Shaping a nanobody to a biotin carboxyl carrier protein

A small protein made of strands and loops offers a binder an awkward mixture of chemistry. At this site on the biotin carboxyl carrier protein of acetyl-CoA carboxylase from Saccharopolyspora, aromatic rings and prolines lay among acidic and basic side chains. A nanobody had to cover the nonpolar surface without stranding charges or backbone groups that would otherwise bond to water. All structures and outcomes here were predicted computationally, and none was tested by experiment.

Target sequence: MDAQMPGVFYRRPSPEANPFIEPGSVVRPGQTLGLIEVMKTFNEVKADRVCRVSKILLDDGDEVDVGQTMFEVDEP

Starting nanobody: EVQLVESGGGLVQPGGSLRLSCTASGMIYGIGVIGWYRQAPGNQRELAATIIGWGRTEYADSVKGRFTISRDKNTVYLQMNSLKPEDTAVYYCHLEQRFGGSPPDEYWGQGTQVTVSS

The predicted pose of the binder on its target:
């Protein structure tokens, strides 16, 4: 699952919160997986289908480029 | 509801230090642009320092090297060193949350007075 915009990646909605998802999570269409911050605007990264997230390749504060893989996914 | 509670202001001599705190509560998302603006008598409110997300910082030129902003969970700190009379102002905590597809939300604290005087 690749980034649609460049920016700064975040796994959770706040520093004290649990991450949106963990490795092994099964996600549904529209479910928030992370955030990408672009010029101080925070954009939700949402699942477009049912899948299982096998790996999360970025951490809070990591820079991401367009097309860079953020999540590895497989069949639930 | 979102609330910002400031503390740490006061009177200090030139060259002294103060640390301001701002604790944010009631946020659905706790991520955004949190920082400090200041307003001296007769002036417009101006940016002093902000933290974007969890660690990216921006400073006004007038405070670079003297002020340090940091964040621990929902509390943002402004360490103010080498204070000058020109730093005298009311310091306001500010939160801006901008999410794609939604109007921005903006919140202000009530302000804390910092006075730098001999």
């Amino acid at each position: 699952m690749d980034a649609q915009m460049p920016g700064v990646f975040y796994r959770r909605p706040s520093p004290e919160a649990n991450p949106f998802i963990e490795p092994g999570s099964v996600v549904r269409p529209g479910q928030t997986l992370g955030l990408i911050e672009v010029m101080k605007t925070f954009n939700e990264v949402k699942a477009d289908r049912v899948c299982r997230v096998s790996k999360i390749l970025l951490d809070d504060g990591d820079e991401v480029d367009v097309g860079q893989t953020m999540f590895e996914v497989d069949e639930p | 509801e979102v609330q910002l509670v400031e503390s740490g202001g006061g009177l200090v001599q030139p060259g002294g230090s103060l640390r301001l705190s701002c604790t944010a509560s009631g946020m659905i998302y706790g991520i955004g642009v949190i920082g400090w603006y200041r307003q001296a008598p007769g002036n417009q409110r101006e940016l002093a320092a902000t933290i974007i997300g969890w660690g990216r910082t921006e400073y006004a030129d007038s405070v670079k090297g003297r002020f340090t902003i940091s964040r621990d969970k929902n509390t943002v700190y402004l360490q103010m060193n080498s204070l000058k009379p020109e730093d005298t102002a009311v310091y306001y905590c500010h939160l801006e949350q901008r999410f794609g597809g939604s109007p921005p939300d903006e919140y202000w604290g009530q302000g804390t007075q910092v006075t730098v005087s001999s």

Residues are numbered sequentially along each chain, not by an antibody scheme. Initially, the nanobody's CDR1 rested on target Y10, P13, L35 and F42. In CDR2, W54 lay across target Y10 and the R12 to P15 loop, while R56 and E58 formed salt bridges with target E37 and K40, respectively. CDR3 hydrogen-bonded to the backbone of target F42. Every mutation below is in the nanobody.

1. Together, I31->Y in CDR1 and G55->I in CDR2 were predicted to boost binding. The tyrosine kept the isoleucine's packing on target Y10, L35 and F42, added packing on R12 and P13, and hydrogen-bonded to the R12 backbone in place of P13. Where glycine had made no lasting contact, I55 rested on target Y10 and G61. Fuller coverage of nonpolar surface probably helped, though neither mutation could be credited alone. This became the best design so far.

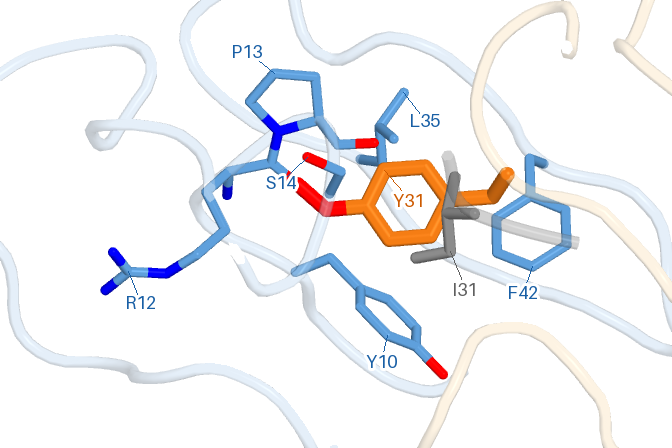
I31->Y near target Y10, R12, P13, L35 and F42, with the old side chain gray, the new one orange and target residues blue. Here and below, any dashes link polar atoms that lie close in one sampled model; the text counts only contacts that most of the models share.

2. A design combining I52->V, I55->R and R56->K in CDR2 with G100->N in CDR3 was predicted to diminish binding sharply. No reliable complex emerged, so the new contacts were unknown. The mutations shortened the side chain lying on target E37, K40 and F42, put a charge beside Y10 and altered the salt-bridge partner of E37. Any of these could have contributed, and the design was discarded.

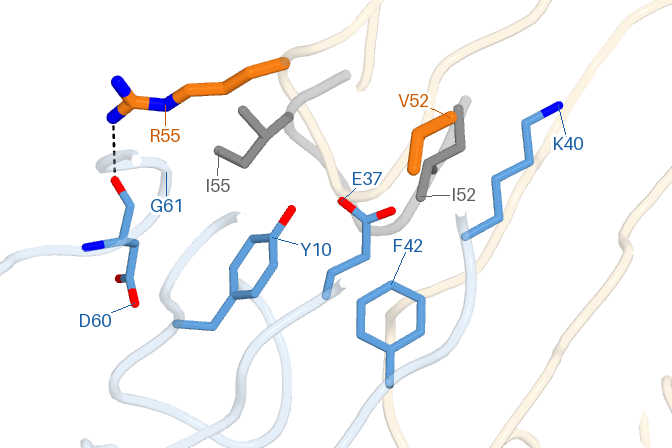
I52->V and I55->R beside target Y10, E37, K40, F42, D60 and G61.

3. With I55->T and G100->F, predicted binding fell steeply, and the nanobody could not be placed with confidence. Threonine offered less hydrocarbon to target Y10, while a phenyl ring may have crowded the place where G100 had bonded to the target F42 backbone. Neither was kept.

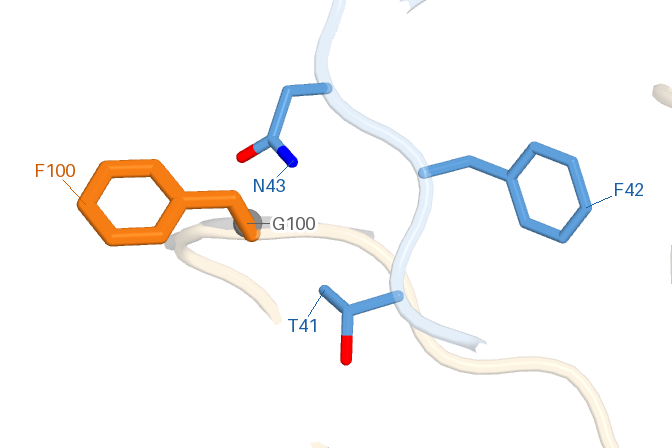
G100->F beside target T41, F42 and N43.

4. I52->K alone was predicted to diminish binding greatly. The isoleucine had packed against target E37, K40 and F42, and its replacement left no dependable binding geometry. A nearby glutamate might seem to welcome lysine, but the spot apparently suited a compact hydrocarbon better than a charge next to target K40. I52 stayed.

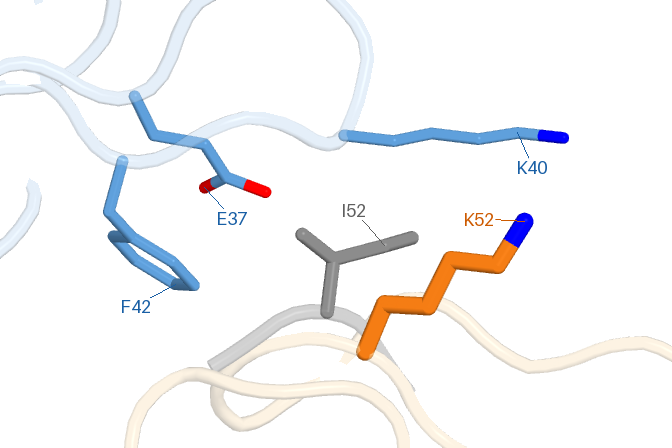
I52->K among target E37, K40 and F42.

5. The combination of Y31->I, G53->A in CDR2 and E96->R in CDR3 left predicted binding essentially unchanged. I31 recovered its original contacts, A53 packed on target Y10 and F42, which glycine had only grazed, and R96 brushed K40. Meanwhile, nanobody I52 lost its packing on target E37 and F42. Gains and losses may have cancelled, and the best design so far stood.

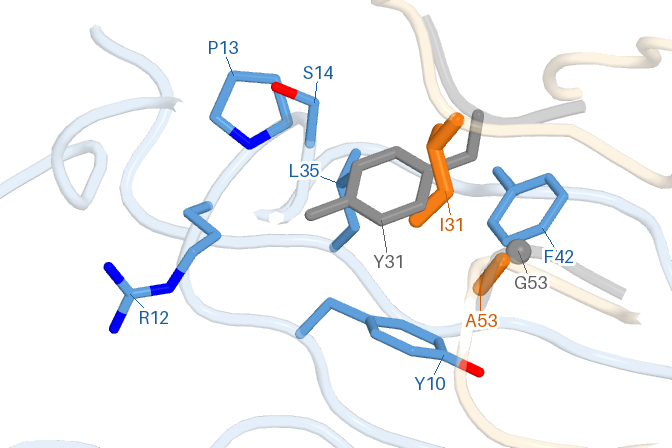
Y31->I and G53->A near target Y10, R12, P13, L35 and F42.

6. A large drop in binding was predicted for T50->W and W54->D in CDR2 together with R98->V in CDR3. The resulting complex was too uncertain to interpret. W54 had spanned target Y10, R12, S14, P15 and D60, and aspartate both removed that broad ring and risked repulsion from D60. Added bulk near target K40 or a shorter side chain beside T41 could also have mattered. All were dropped.

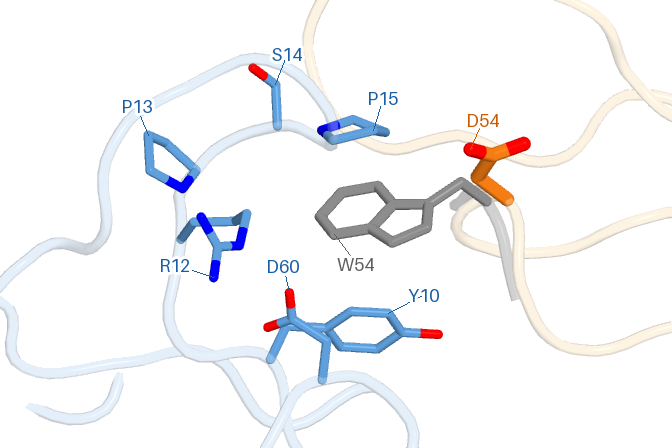
W54->D against target Y10, R12, P13, S14, P15 and D60.

7. F99->L, a single mutation in CDR3, was predicted to boost binding. Phenylalanine had packed on target F42, whereas leucine touched both F42 and E44. In CDR2, I55 also gained contact with target D60, and R56 with V8. The smaller, more flexible side chain may have let the loops settle more closely. It was carried forward.

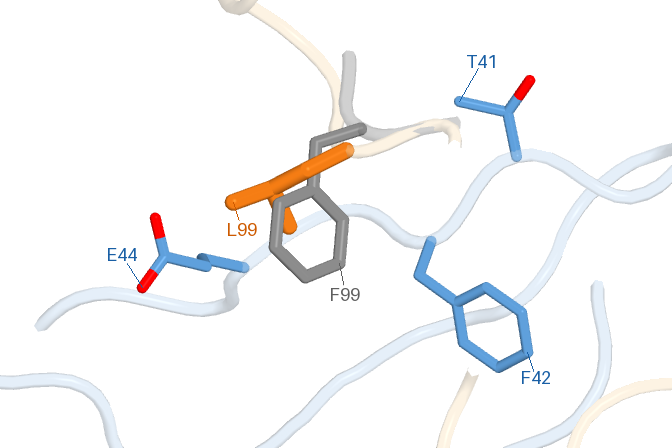
F99->L beside target T41, F42 and E44.

8. Predicted binding rose again with Q97->R, R98->K and G100->N, all in CDR3. Position 97 remained clear of the target, and K98 preserved the packing on target T41 and the backbone bond to F42. N100 kept its own backbone bond to F42 while packing on and hydrogen-bonding to target N43. Its amide offered a plausible, though not isolated, explanation. This became the best design so far.

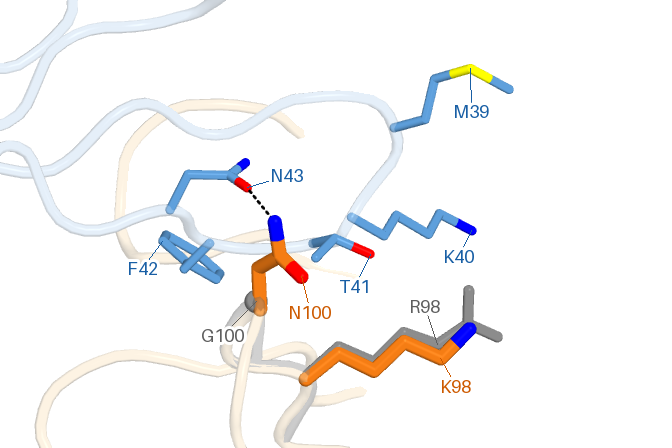
R98->K and G100->N along target K40, T41, F42 and N43.

9. Y29->F in CDR1 made no appreciable difference to predicted binding. Although Y29 had touched the target at the start, it no longer did so consistently, and neither did phenylalanine, so the hydroxyl was probably dispensable. A hydrogen bond appeared between nanobody W54 and target D60, but the design was not adopted.

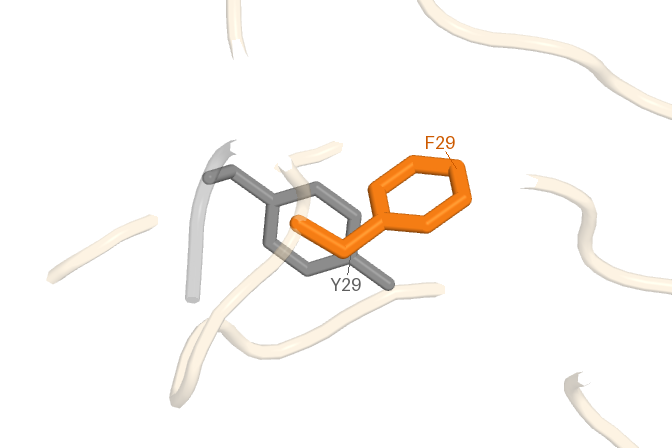
Y29->F, with no target residue near enough to be drawn.

10. Pairing G53->L with R56->N was predicted to diminish binding severely. Leucine packed on target Y10 and F42, but asparagine gave up the salt bridge to E37 and only skimmed V8 and Y10. Nanobody I52 also lost a backbone hydrogen bond to target Y10, and W54 its contact with P13. Leucine may have wedged the loop away, or the lost charge pair may have dominated. Both were rejected.

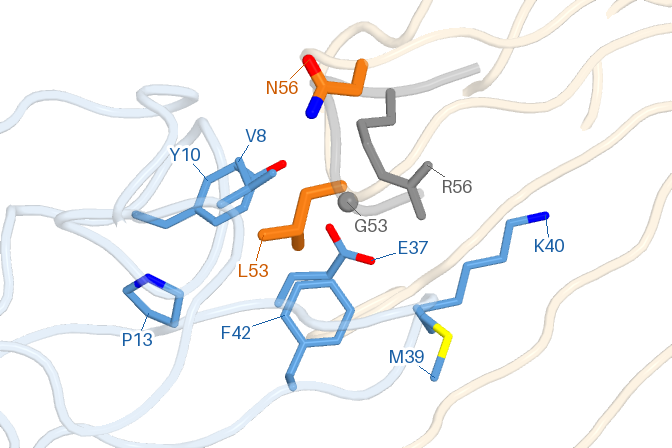
R56->N and G53->L near target V8, Y10, P13, E37 and F42.

11. G30->D and Y31->I in CDR1, combined with N100->G, gave a far weaker predicted interaction. D30 made only glancing contact with target P13, and I31 resumed its original contacts. G100 retained the backbone bond to target F42 but lost the hold on N43, a possible cause. Nanobody framework residue D72 also came near the like-charged target E16. The design was set aside.

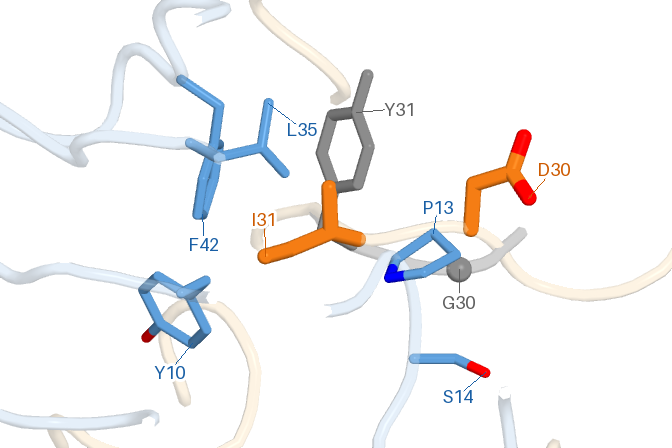
Y31->I and G30->D near target Y10, P13, S14, L35 and F42.

12. The set G30->L, Y31->R and V33->S in CDR1, plus T50->I, was predicted to diminish binding. L30 gained packing on target P13, and I50 on K40. However, R31 kept only target F42, losing P13 and L35, and S33 gave up the valine's contact with K40. Polar groups seemed poor substitutes on these hydrocarbon surfaces, and nothing was retained.

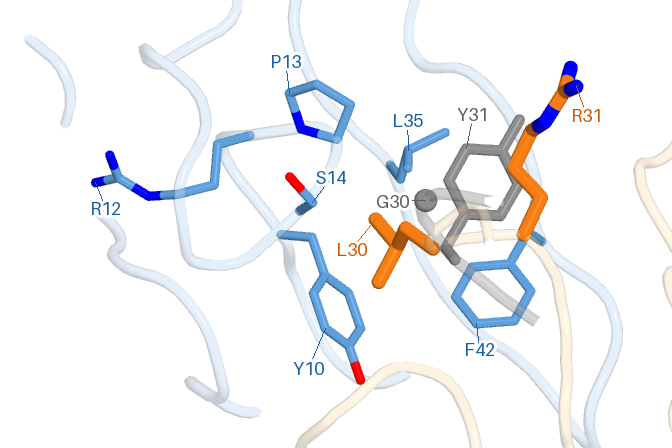
Y31->R and G30->L near target Y10, P13, L35 and F42.

13. Binding was predicted to be greatly diminished by G30->D, Y31->I, I55->G and N100->G. As in design 11, the contacts with target N43 vanished. Glycine at 55 also left target Y10 and G61, while nanobody I52 lost its backbone bond to Y10 and its packing on F42. This suggested that I55 helped seat CDR2, although design 11 had fared badly with I55 present. The best design so far remained.

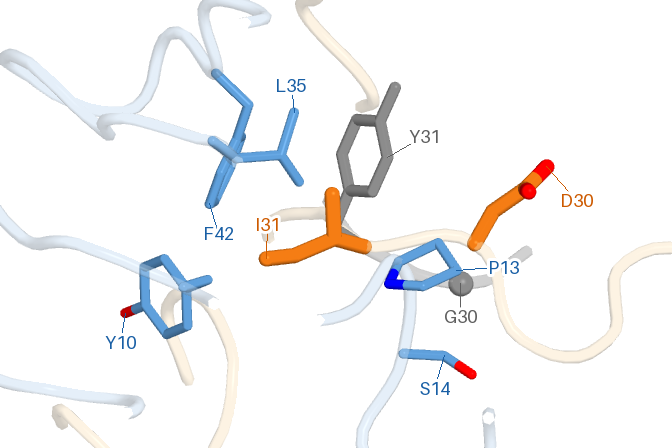
Y31->I and G30->D beside target Y10, P13, S14, L35 and F42.

14. Y29->F and G30->D, together with E96->Y and G101->D in CDR3, were predicted to boost binding. F29 and D30 only brushed the target loop around S14, Y96 grazed K40, and D101 made no lasting contact. Nanobody W54 gained a hydrogen bond to target D60, and K73 a backbone bond to E16, despite D72 lying near that acid. L99 left target F42, and N100 traded N43 for E44. These mixed shifts did not clearly explain the gain, but D30 was evidently tolerable in this setting. All four mutations were carried forward.

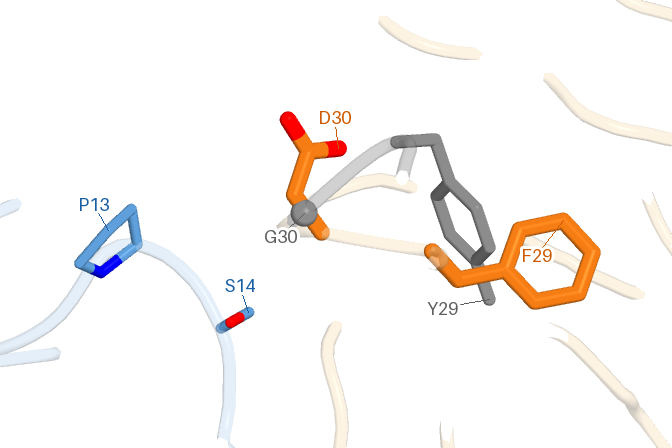
G30->D and Y29->F beside target P13 and S14.

15. On its own, I55->P was predicted to diminish binding. Proline still touched target Y10 and G61 but no longer D60, and nanobody I52 lost contact with target F42, although L99 regained it. Proline's shorter reach and constrained backbone probably fitted this loop less well, so isoleucine was retained.

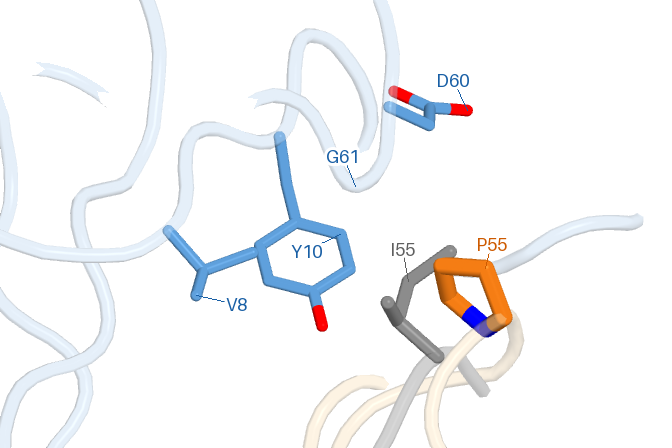
I55->P near target V8, Y10, D60 and G61.

16. For I52->F, G53->Y and N100->K, the predicted loss of binding was large, with no trustworthy arrangement of the partners. Aromatic rings may have overfilled the space by target Y10 and F42. Lysine also removed the amide at a position that had been hydrogen-bonding to target E44. The effects could not be separated, and none of the mutations was kept.

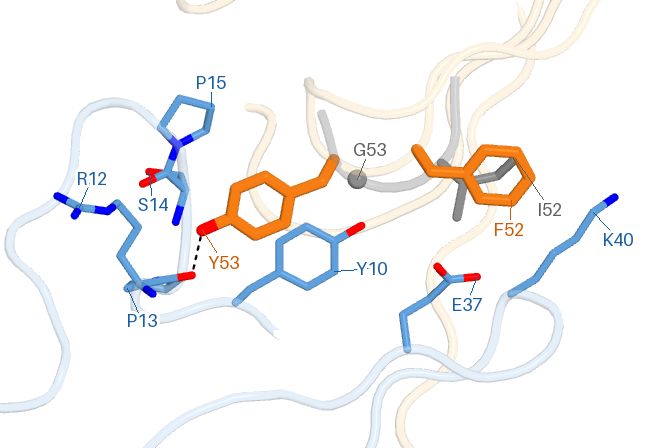
G53->Y and I52->F near target Y10, P13, E37 and K40.

17. W54->Y with L99->W was predicted to diminish binding markedly. Tyrosine kept the hydrogen bond to target D60 and the packing on Y10, S14 and P15, but lost R12 and P13. W99 gave up target E44 and scarcely met F42. A smaller ring at 54 and greater bulk at 99 were both plausible causes, the latter consistent with leucine's advantage over phenylalanine. The design was discarded.

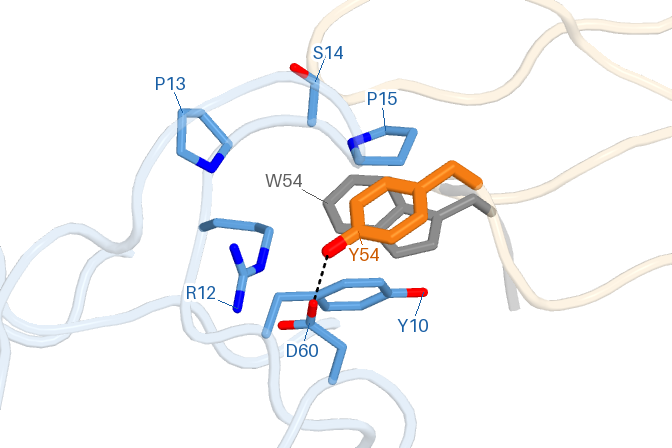
W54->Y against target Y10, R12, P13, S14, P15 and D60.

Design 14, which accumulated the mutations of designs 1, 7 and 8, was the best overall. It was predicted to bind far better than the starting nanobody, with a confidently modelled interface.

Final nanobody: EVQLVESGGGLVQPGGSLRLSCTASGMIFDYGVIGWYRQAPGNQRELAATIIGWIRTEYADSVKGRFTISRDKNTVYLQMNSLKPEDTAVYYCHLYRKLNDSPPDEYWGQGTQVTVSS

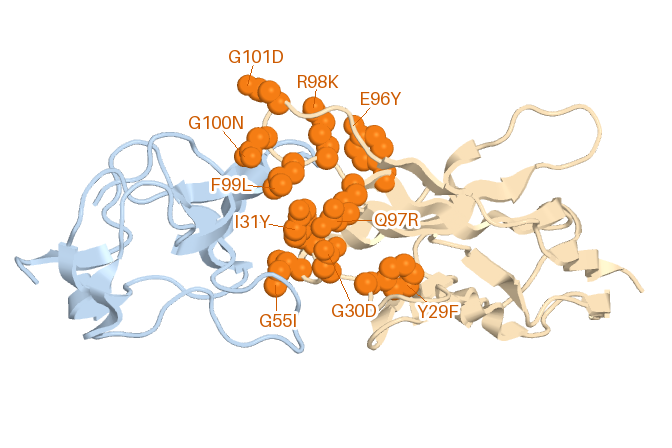
The final complex, with the target pale blue, the nanobody pale orange and side chains that differ from the start as orange spheres.

For this target, the predictions favored a closely fitted CDR2. Nanobody position 52 suited a branched hydrocarbon against target E37, K40 and F42, and position 53 a small residue, glycine or alanine. A broad tryptophan at 54 covered target Y10 and the R12 to P15 loop while bonding to D60, and isoleucine at 55 covered Y10, D60 and G61. Nanobody R56 and E58 supplied opposite charges for target E37 and K40, although E58 was never varied.

In CDR1, the favored designs placed tyrosine at 31 against target L35 and F42, with isoleucine tolerated in one combination, and valine at 33 against K40. In CDR3, they kept backbone bonds from positions 98 and 100 to target F42, with lysine or arginine at 98, leucine at 99 and asparagine at 100 within reach of target N43 or E44.

The clearest things to avoid, each tested alone, were lysine at nanobody position 52 and proline at 55, while phenylalanine at 99 did less well than leucine. With less certainty, because the mutations came in groups, the predictions also disfavored bulk at 53, smaller residues at 54, loss of the arginine at 56 and polar replacements for the packing side chains at 31 and 33.